A lysine on one helix of the target, a transcriptional regulator from Paenibacillaceae, is the most distinctive residue of this site. Both helices of the starting design, a 92-residue minibinder, reach toward it.

Target sequence, possibly one domain of the protein: MTVILKPGVLDNLRNDMKMNDQEFSEFIGVSRSQLWRAKLPAVDKRFSLGKDFIAKVLAAFPNRTFEDIFFLDKVSHVCDKEISA

Starting binder: QEEEEEEEEEDRRLSRIILRILARNFRRAARRFLRIVFALLRALASGASSEVIRRYIEKARRTLLRIIQYALLILLFANDLEDEEADEDEED

Backbone model:
Amino acid sequence: MTVILKPGVLDNLRNDMKMNDQEFSEFIGVSRSQLWRAKLPAVDKRFSLGKDFIAKVLAAFPNRTFEDIFFLDKVSHVCDKEISA
Amino acid sequence: QEEEEEEEEEDRRLSRIILRILARNFRRAARRFLRIVFALLRALASGASSEVIRRYIEKARRTLLRIIQYALLILLFANDLEDEEADEDEED
Repeated sequence: MTVILKPGVLDNLRNDMKMNDQEFSEFIGVSRSQLWRAKLPAVDKRFSLGKDFIAKVLAAFPNRTFEDIFFLDKVSHVCDKEISA
Repeated sequence: QEEEEEEEEEDRRLSRIILRILARNFRRAARRFLRIVFALLRALASGASSEVIRRYIEKARRTLLRIIQYALLILLFANDLEDEEADEDEED
């Protein structure tokens, strides 16, 4: 089980604030590369989304719930075998 | 080592922050679920159509799934902390 970003939510928030990726990453307090890696598909080897990223995003958008921005993806690379049909 | 201990303390601190947010989100979802259930009961009592009843049931189902997701996330972050303590106890 892995936590991933909901598709398009952060991009919509960035667009609403009229920011580019550099400005947006600075606003949240993460590196531009961390922001980029978190947006990758979970199957990508470069994907990375950790507790620090989650905490910083939620702090930057306190009017949003965890489920507004993230969700728990039950289908990880390995765990899919027993859970899905 | 002292640097490794500081990283573990920061990781636990982050987990506690995330757990507080998840608990708040869980409570909000639970309150919404209850509001939907009461609305469903009122619709039943007022003789609402089966289509209206089905719509309330579907809203309740989606909200319940959201509650379950929050519960799983809470367990994930809480178990992460407990697994660290259990590993230390097992070494003893």

That lysine is Lys51. The binder also covers the target's hydrophobic Ile54, Leu58, Phe66 and Leu72, and its polar Thr65 and Glu67. All structures here are computer models, and effects on binding are predicted from them rather than measured. Every substitution is made in the binder, on the best design so far.

## Mutant 1: D11W and Q69N

Asp11, on helix 1, packs against target Lys51 and forms a salt bridge with it. Gln69, on helix 2, grazes target Glu67 and Leu72. As long as both substitutions are included, the binder is predicted to fall far short of the starting design. No reliable pose emerges. Losing the salt bridge is a plausible cause, though neither change is isolated.

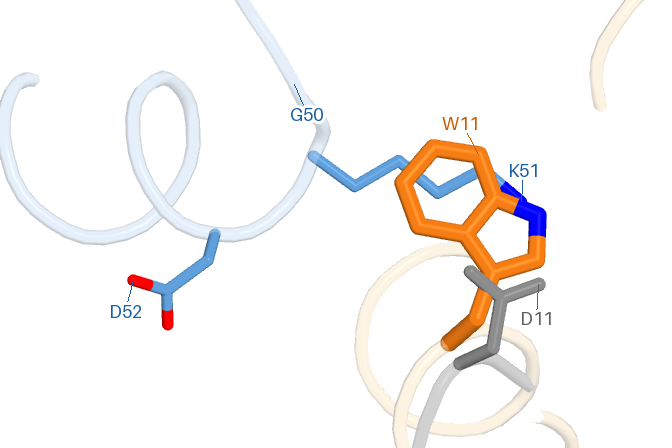
D11W laid onto the earlier pose near target Lys51 and Asp52, with the old side chain gray, the new one orange and target residues blue. Each close-up shows one of several predicted models, with close polar atoms joined by dashes; some don't hold up in repeat predictions, and the text doesn't count them.

## Mutant 2: N25V and D80G

Asn25 rests on target Thr65 and hydrogen-bonds to the backbone of target Phe66, while Asp80 pairs with target Lys51. For the binder carrying N25V and D80G, predicted association is strongly disfavored relative to the start. The binder's placement is uncertain, perhaps because neither new residue can make the old polar contact.

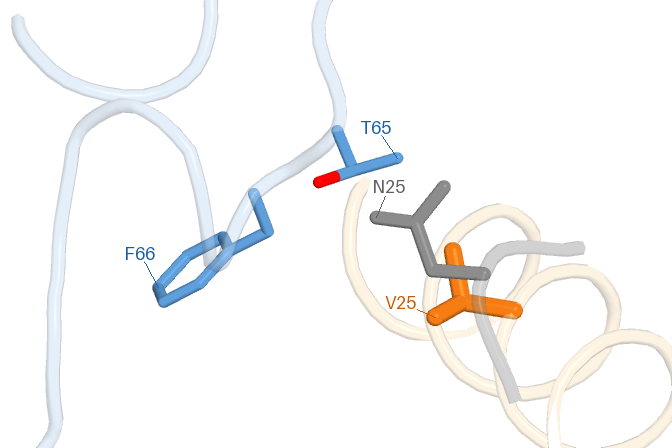
N25V laid onto the earlier pose, beside target Thr65 and Phe66.

## Mutant 3: Y70W and D80K

Tyr70 hydrogen-bonds to target Thr65 and the backbone of target Glu67, against which it also packs. Asp80 bridges to target Lys51. The short version for Y70W with D80K: much worse predicted binding than the start. No convincing complex forms. Tryptophan lacks the hydroxyl and lysine should repel Lys51, so either could be responsible.

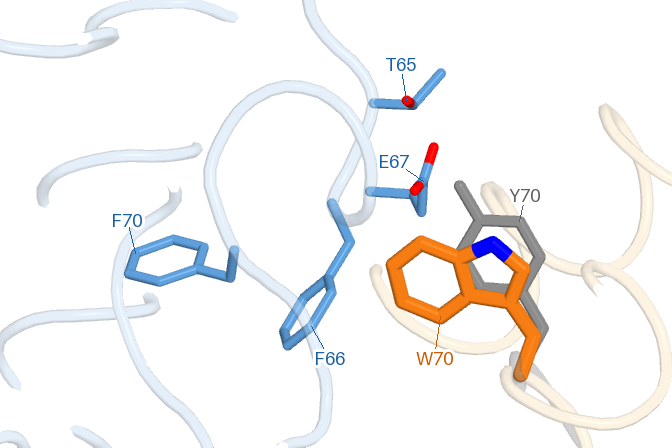
Y70W laid onto the earlier pose, among target Thr65, Phe66, Glu67 and Phe70.

## Mutant 4: L14W

Leu14, on helix 1, lies against target Lys51 and Asp52. With L14W included, the binder is expected to track the starting design closely, and the change is not kept. Trp14 retains both contacts and adds target Ala55 and Lys56, while binder Ile18 also reaches Ala55. Bulk apparently fits here but earns little.

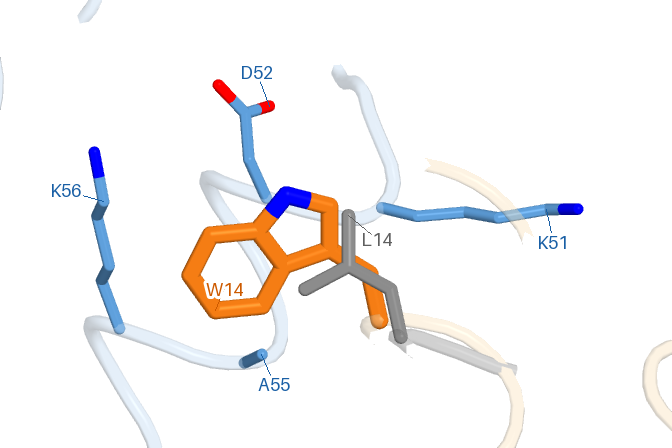
L14W with target Lys51, Asp52, Ala55 and Lys56.

## Mutant 5: Y70R

Tyr70, hydrogen-bonded to target Thr65 and Glu67, now changes alone. For the binder carrying Y70R, computed association is heavily disfavored relative to the start. There is no dependable pose. Arginine could in principle pair with Glu67, so the result suggests that a rigid ring and a well-placed hydroxyl matter more than opposite charge.

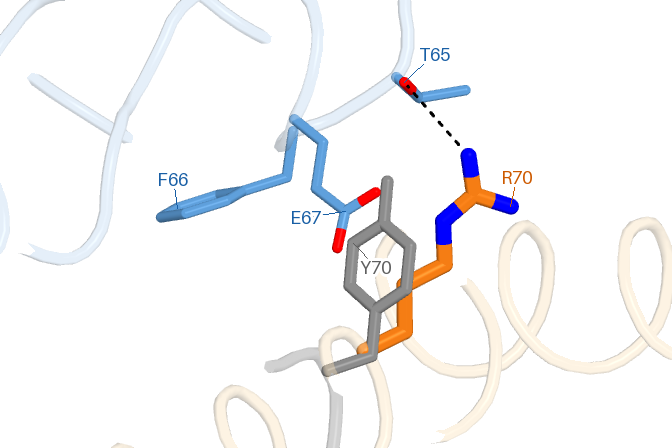
Y70R with target Thr65, Phe66 and Glu67.

## Mutant 6: S15E and Q69M

Ser15 hydrogen-bonds to target Lys51, and Gln69 only brushes target Glu67 and Leu72. The short version for this pair: far weaker predicted binding than the start. Modelling settles on no clear arrangement. Glutamate may be too long for serine's place despite its suitable charge, but the methionine cannot be ruled out.

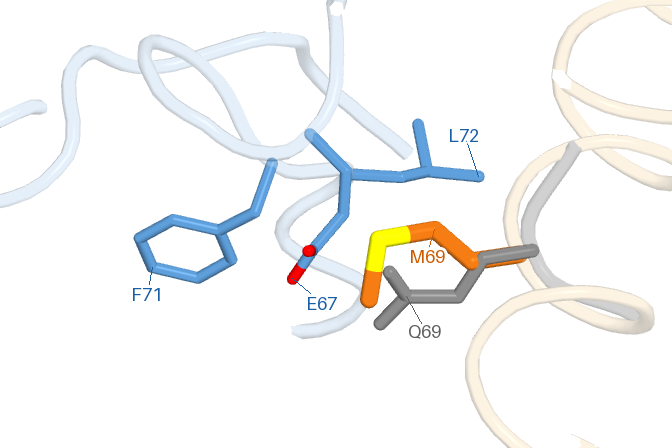
Q69M laid onto the earlier pose, near target Glu67, Phe71 and Leu72.

## Mutant 7: D11E

Asp11 meets target Lys51 through both packing and charge. As long as D11E is the only change, predicted binding stays close to that of the start, so aspartate remains. Glu11 loses the packing but keeps the salt bridge, suggesting that charge matters more than length here.

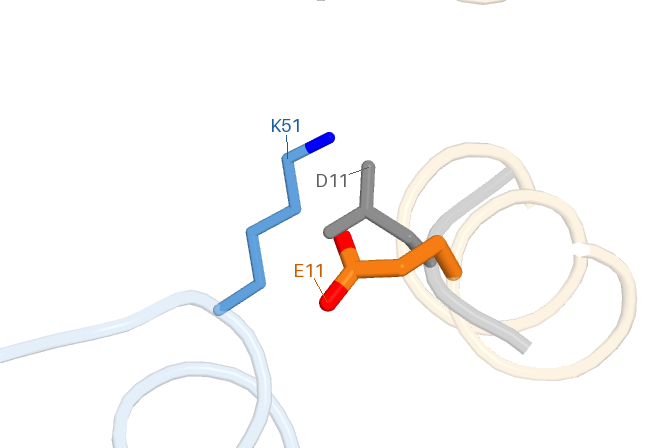
D11E beside target Lys51.

## Mutant 8: R66K and F77Y

On helix 2, Arg66 forms a salt bridge with target Glu67, and Phe77 leans on target Lys51. For the binder carrying R66K and F77Y, predicted association is favored over the start, and both are carried forward. Lys66 keeps the bridge and adds packing against Glu67, Tyr77 still covers Lys51, and binder Gln69 settles onto target Leu72. A closer fit may explain the gain, but the credit cannot be divided.

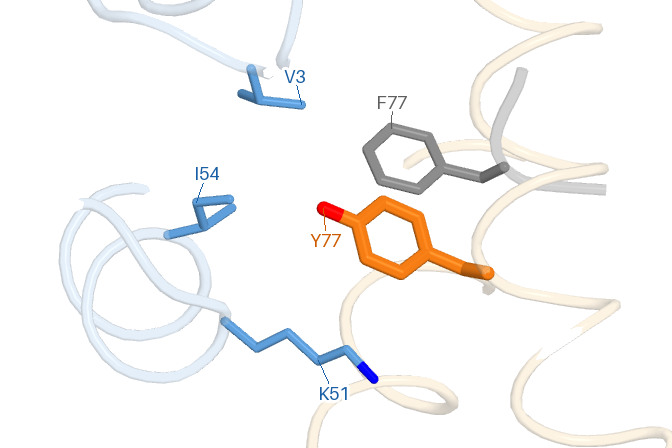
F77Y with target Val3, Lys51 and Ile54.

## Mutant 9: D80H

Asp80 supplies helix 2's salt bridge to target Lys51. The short version for D80H: much worse predicted binding than the best design so far. His80 still packs against Lys51 and hydrogen-bonds to it, but the salt bridge is gone. A mostly neutral ring seems a poor replacement for negative charge.

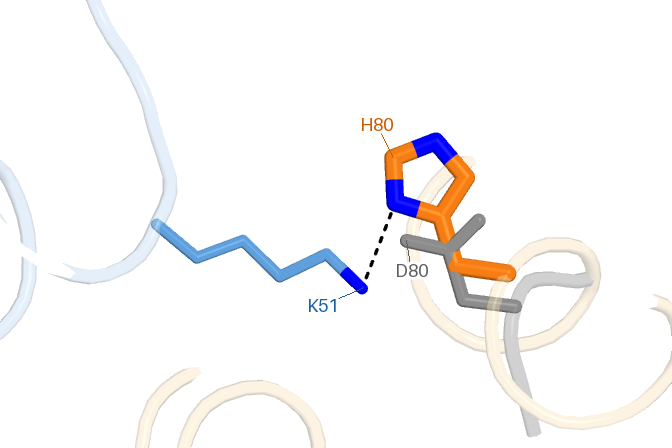
D80H beside target Lys51, with the old binder laid onto the new pose.

## Mutant 10: D11Y and L14R

Asp11 pairs with target Lys51, and Leu14 contacts target Lys51 and Asp52. With both substitutions included, the binder is predicted to trail the best design so far by a wide margin. Its pose is unresolved. Removing an acid while adding a positive charge probably makes this surface less welcoming to the lysine.

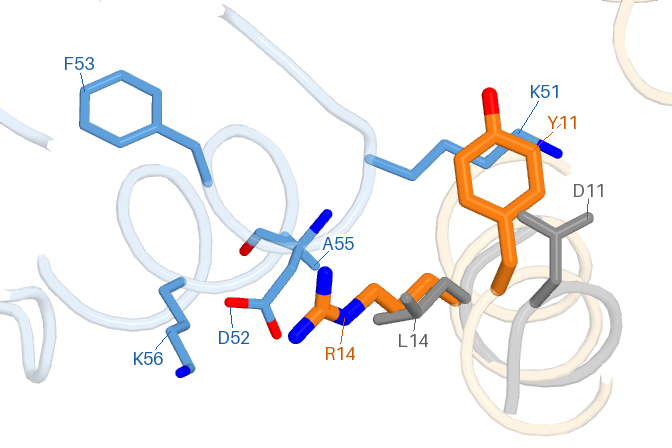
D11Y and L14R laid onto the earlier pose, around target Lys51, Asp52, Ala55 and Lys56.

## Mutant 11: R28G and I57Y

Arg28, on helix 1, skims target Thr65, and Ile57, on helix 2, has no lasting target contact. For the binder carrying R28G and I57Y, modelled association is favored over the best design so far, and both are kept. Neither new residue touches the target consistently, so the contacts do not explain the gain.

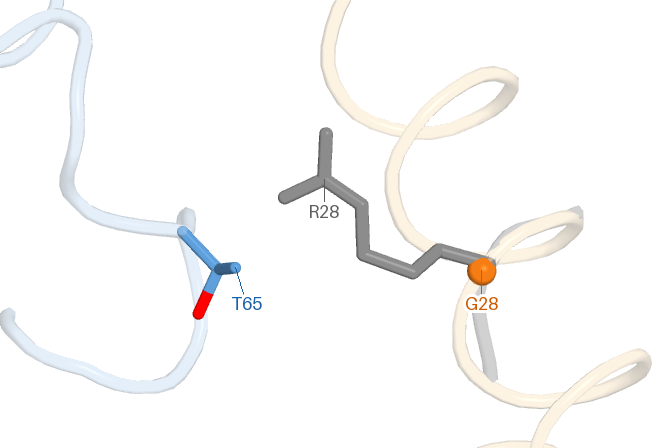
R28G near target Thr65.

## Mutant 12: D11G and L73N

Asp11 bridges to target Lys51, while Leu73 nestles against target Phe66 and Leu72. The short version for D11G with L73N: far poorer predicted binding than the best design so far. No trustworthy pose is found. The missing charge, glycine's weak helix preference and a polar amide on a hydrophobic patch could each contribute.

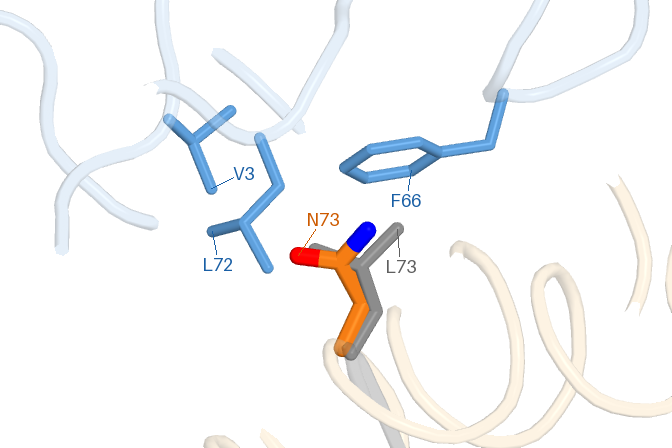
L73N laid onto the earlier pose, facing target Val3, Phe66 and Leu72.

## Mutant 13: L14P and K66R

Leu14 touches target Lys51 and Asp52, and Lys66 now only packs against target Glu67. As long as L14P and K66R are both included, the binder is expected to underperform the best design so far. Pro14 keeps leucine's contacts, Arg66 bridges to Glu67, and binder Ile17 and Ile18 reach target Ala55. Binder Glu10 escapes the like charge of target Asp52, but binder Asp11 loses Lys51 altogether. Proline may distort helix 1, though the return to arginine could also cost something.

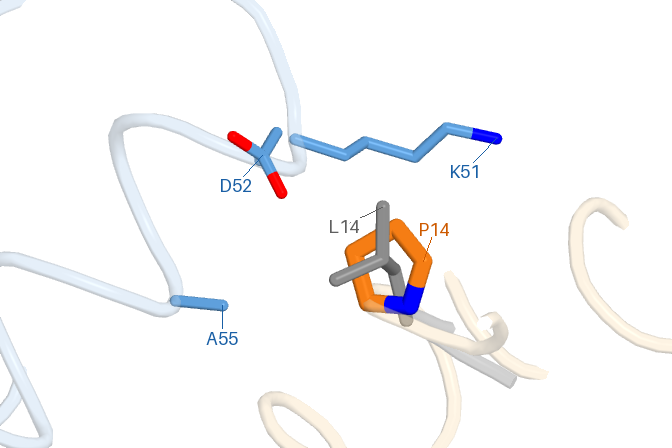
L14P with target Lys51, Asp52 and Ala55.

## Mutant 14: K66S

Lys66 lies against target Glu67 without a salt bridge. The short version for K66S: better predicted binding than the best design so far, and serine is carried forward. Ser66 hydrogen-bonds to Glu67, which also gains a salt bridge from binder Arg32. The small, neutral side chain probably lets that arginine approach from helix 1.

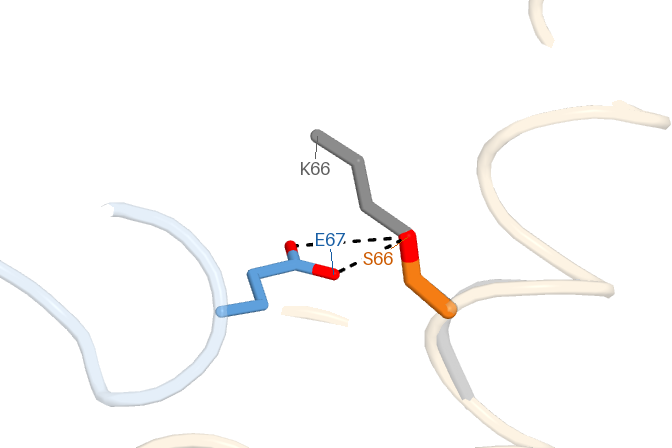
K66S beside target Glu67.

## Mutant 15: S66E

Ser66 donates a hydrogen bond to target Glu67. With S66E included, the binder is predicted to underperform the best design so far. Glu66 sits close to the equally negative Glu67, and binder Arg32 loses its bridge. Binder Gln69 trades packing on target Phe71 for Glu67. Repulsion between the acids is the likely cause.

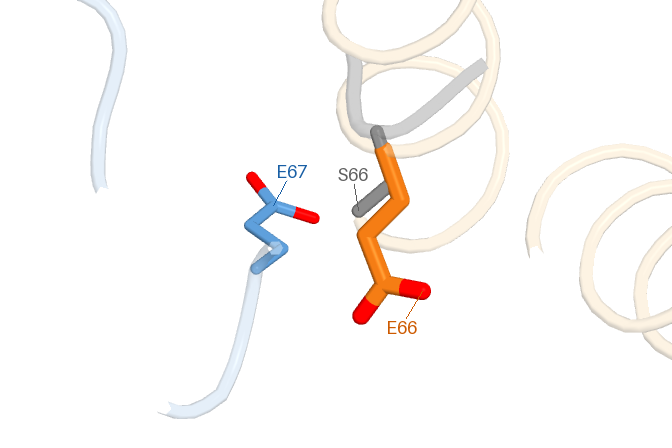
S66E beside target Glu67.

## Mutant 16: L41H and Q69N

Leu41 makes no persistent target contact. Gln69 by now packs against target Phe71 and Leu72 and hydrogen-bonds to the latter's backbone. For the binder carrying L41H and Q69N, predicted association is on par with the best design so far, and neither is kept. His41 finds no steady partner, Asn69 merely grazes target Glu67, and binder Arg32 loses its bridge. The contacts do not explain why these losses cost so little.

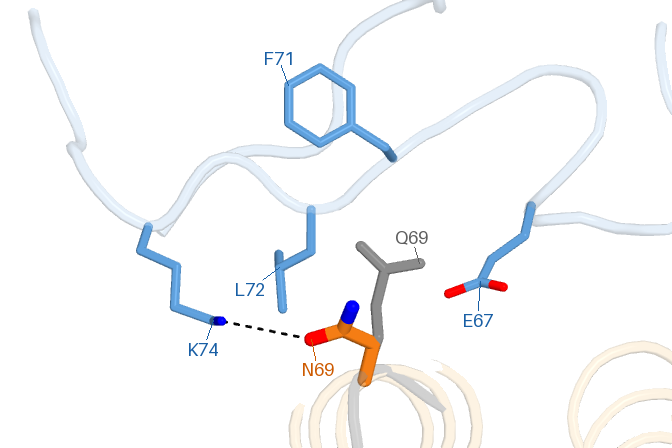
Q69N with target Glu67, Phe71, Leu72 and Lys74.

## The final design

The overall best is mutant 14, carrying R28G, I57Y, R66S (by way of lysine) and F77Y. It is predicted to bind far better than the start, with a confidently modelled interface.

Final binder: QEEEEEEEEEDRRLSRIILRILARNFRGAARRFLRIVFALLRALASGASSEVIRRYYEKARRTLLSIIQYALLILLYANDLEDEEADEDEED

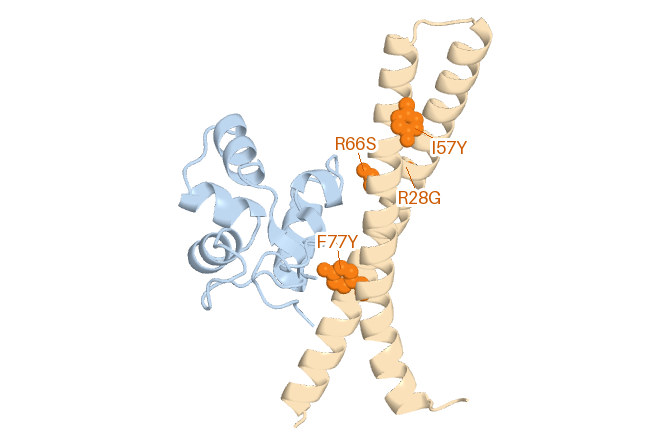
The whole final complex, with the target pale blue, the binder pale orange and side chains that differ from the start as orange spheres.

## What this target wants

The predictions favor surrounding target Lys51 with acids and packing groups. On the binder, that means Asp80, aspartate or glutamate at 11, hydrogen-bonding Ser15, leucine or tryptophan at 14, and an aromatic ring at 77. The case for Asp80 is clearest, since replacing it alone is very costly.

At target Thr65 and Glu67, they favor binder Tyr70, accompanied by Asn25, and a small hydrogen-bond donor at 66 that leaves room for Arg32. Binder Ile18, Ile21, Leu22, Leu72 and Leu73 cover the hydrophobic patch, although none is tested alone.

The predictions argue against histidine at binder position 80, arginine at 70 and glutamate at 66. Paired substitutions suggest, less firmly, avoiding loss of the acid at 11, proline or arginine at 14, and a polar residue at 73.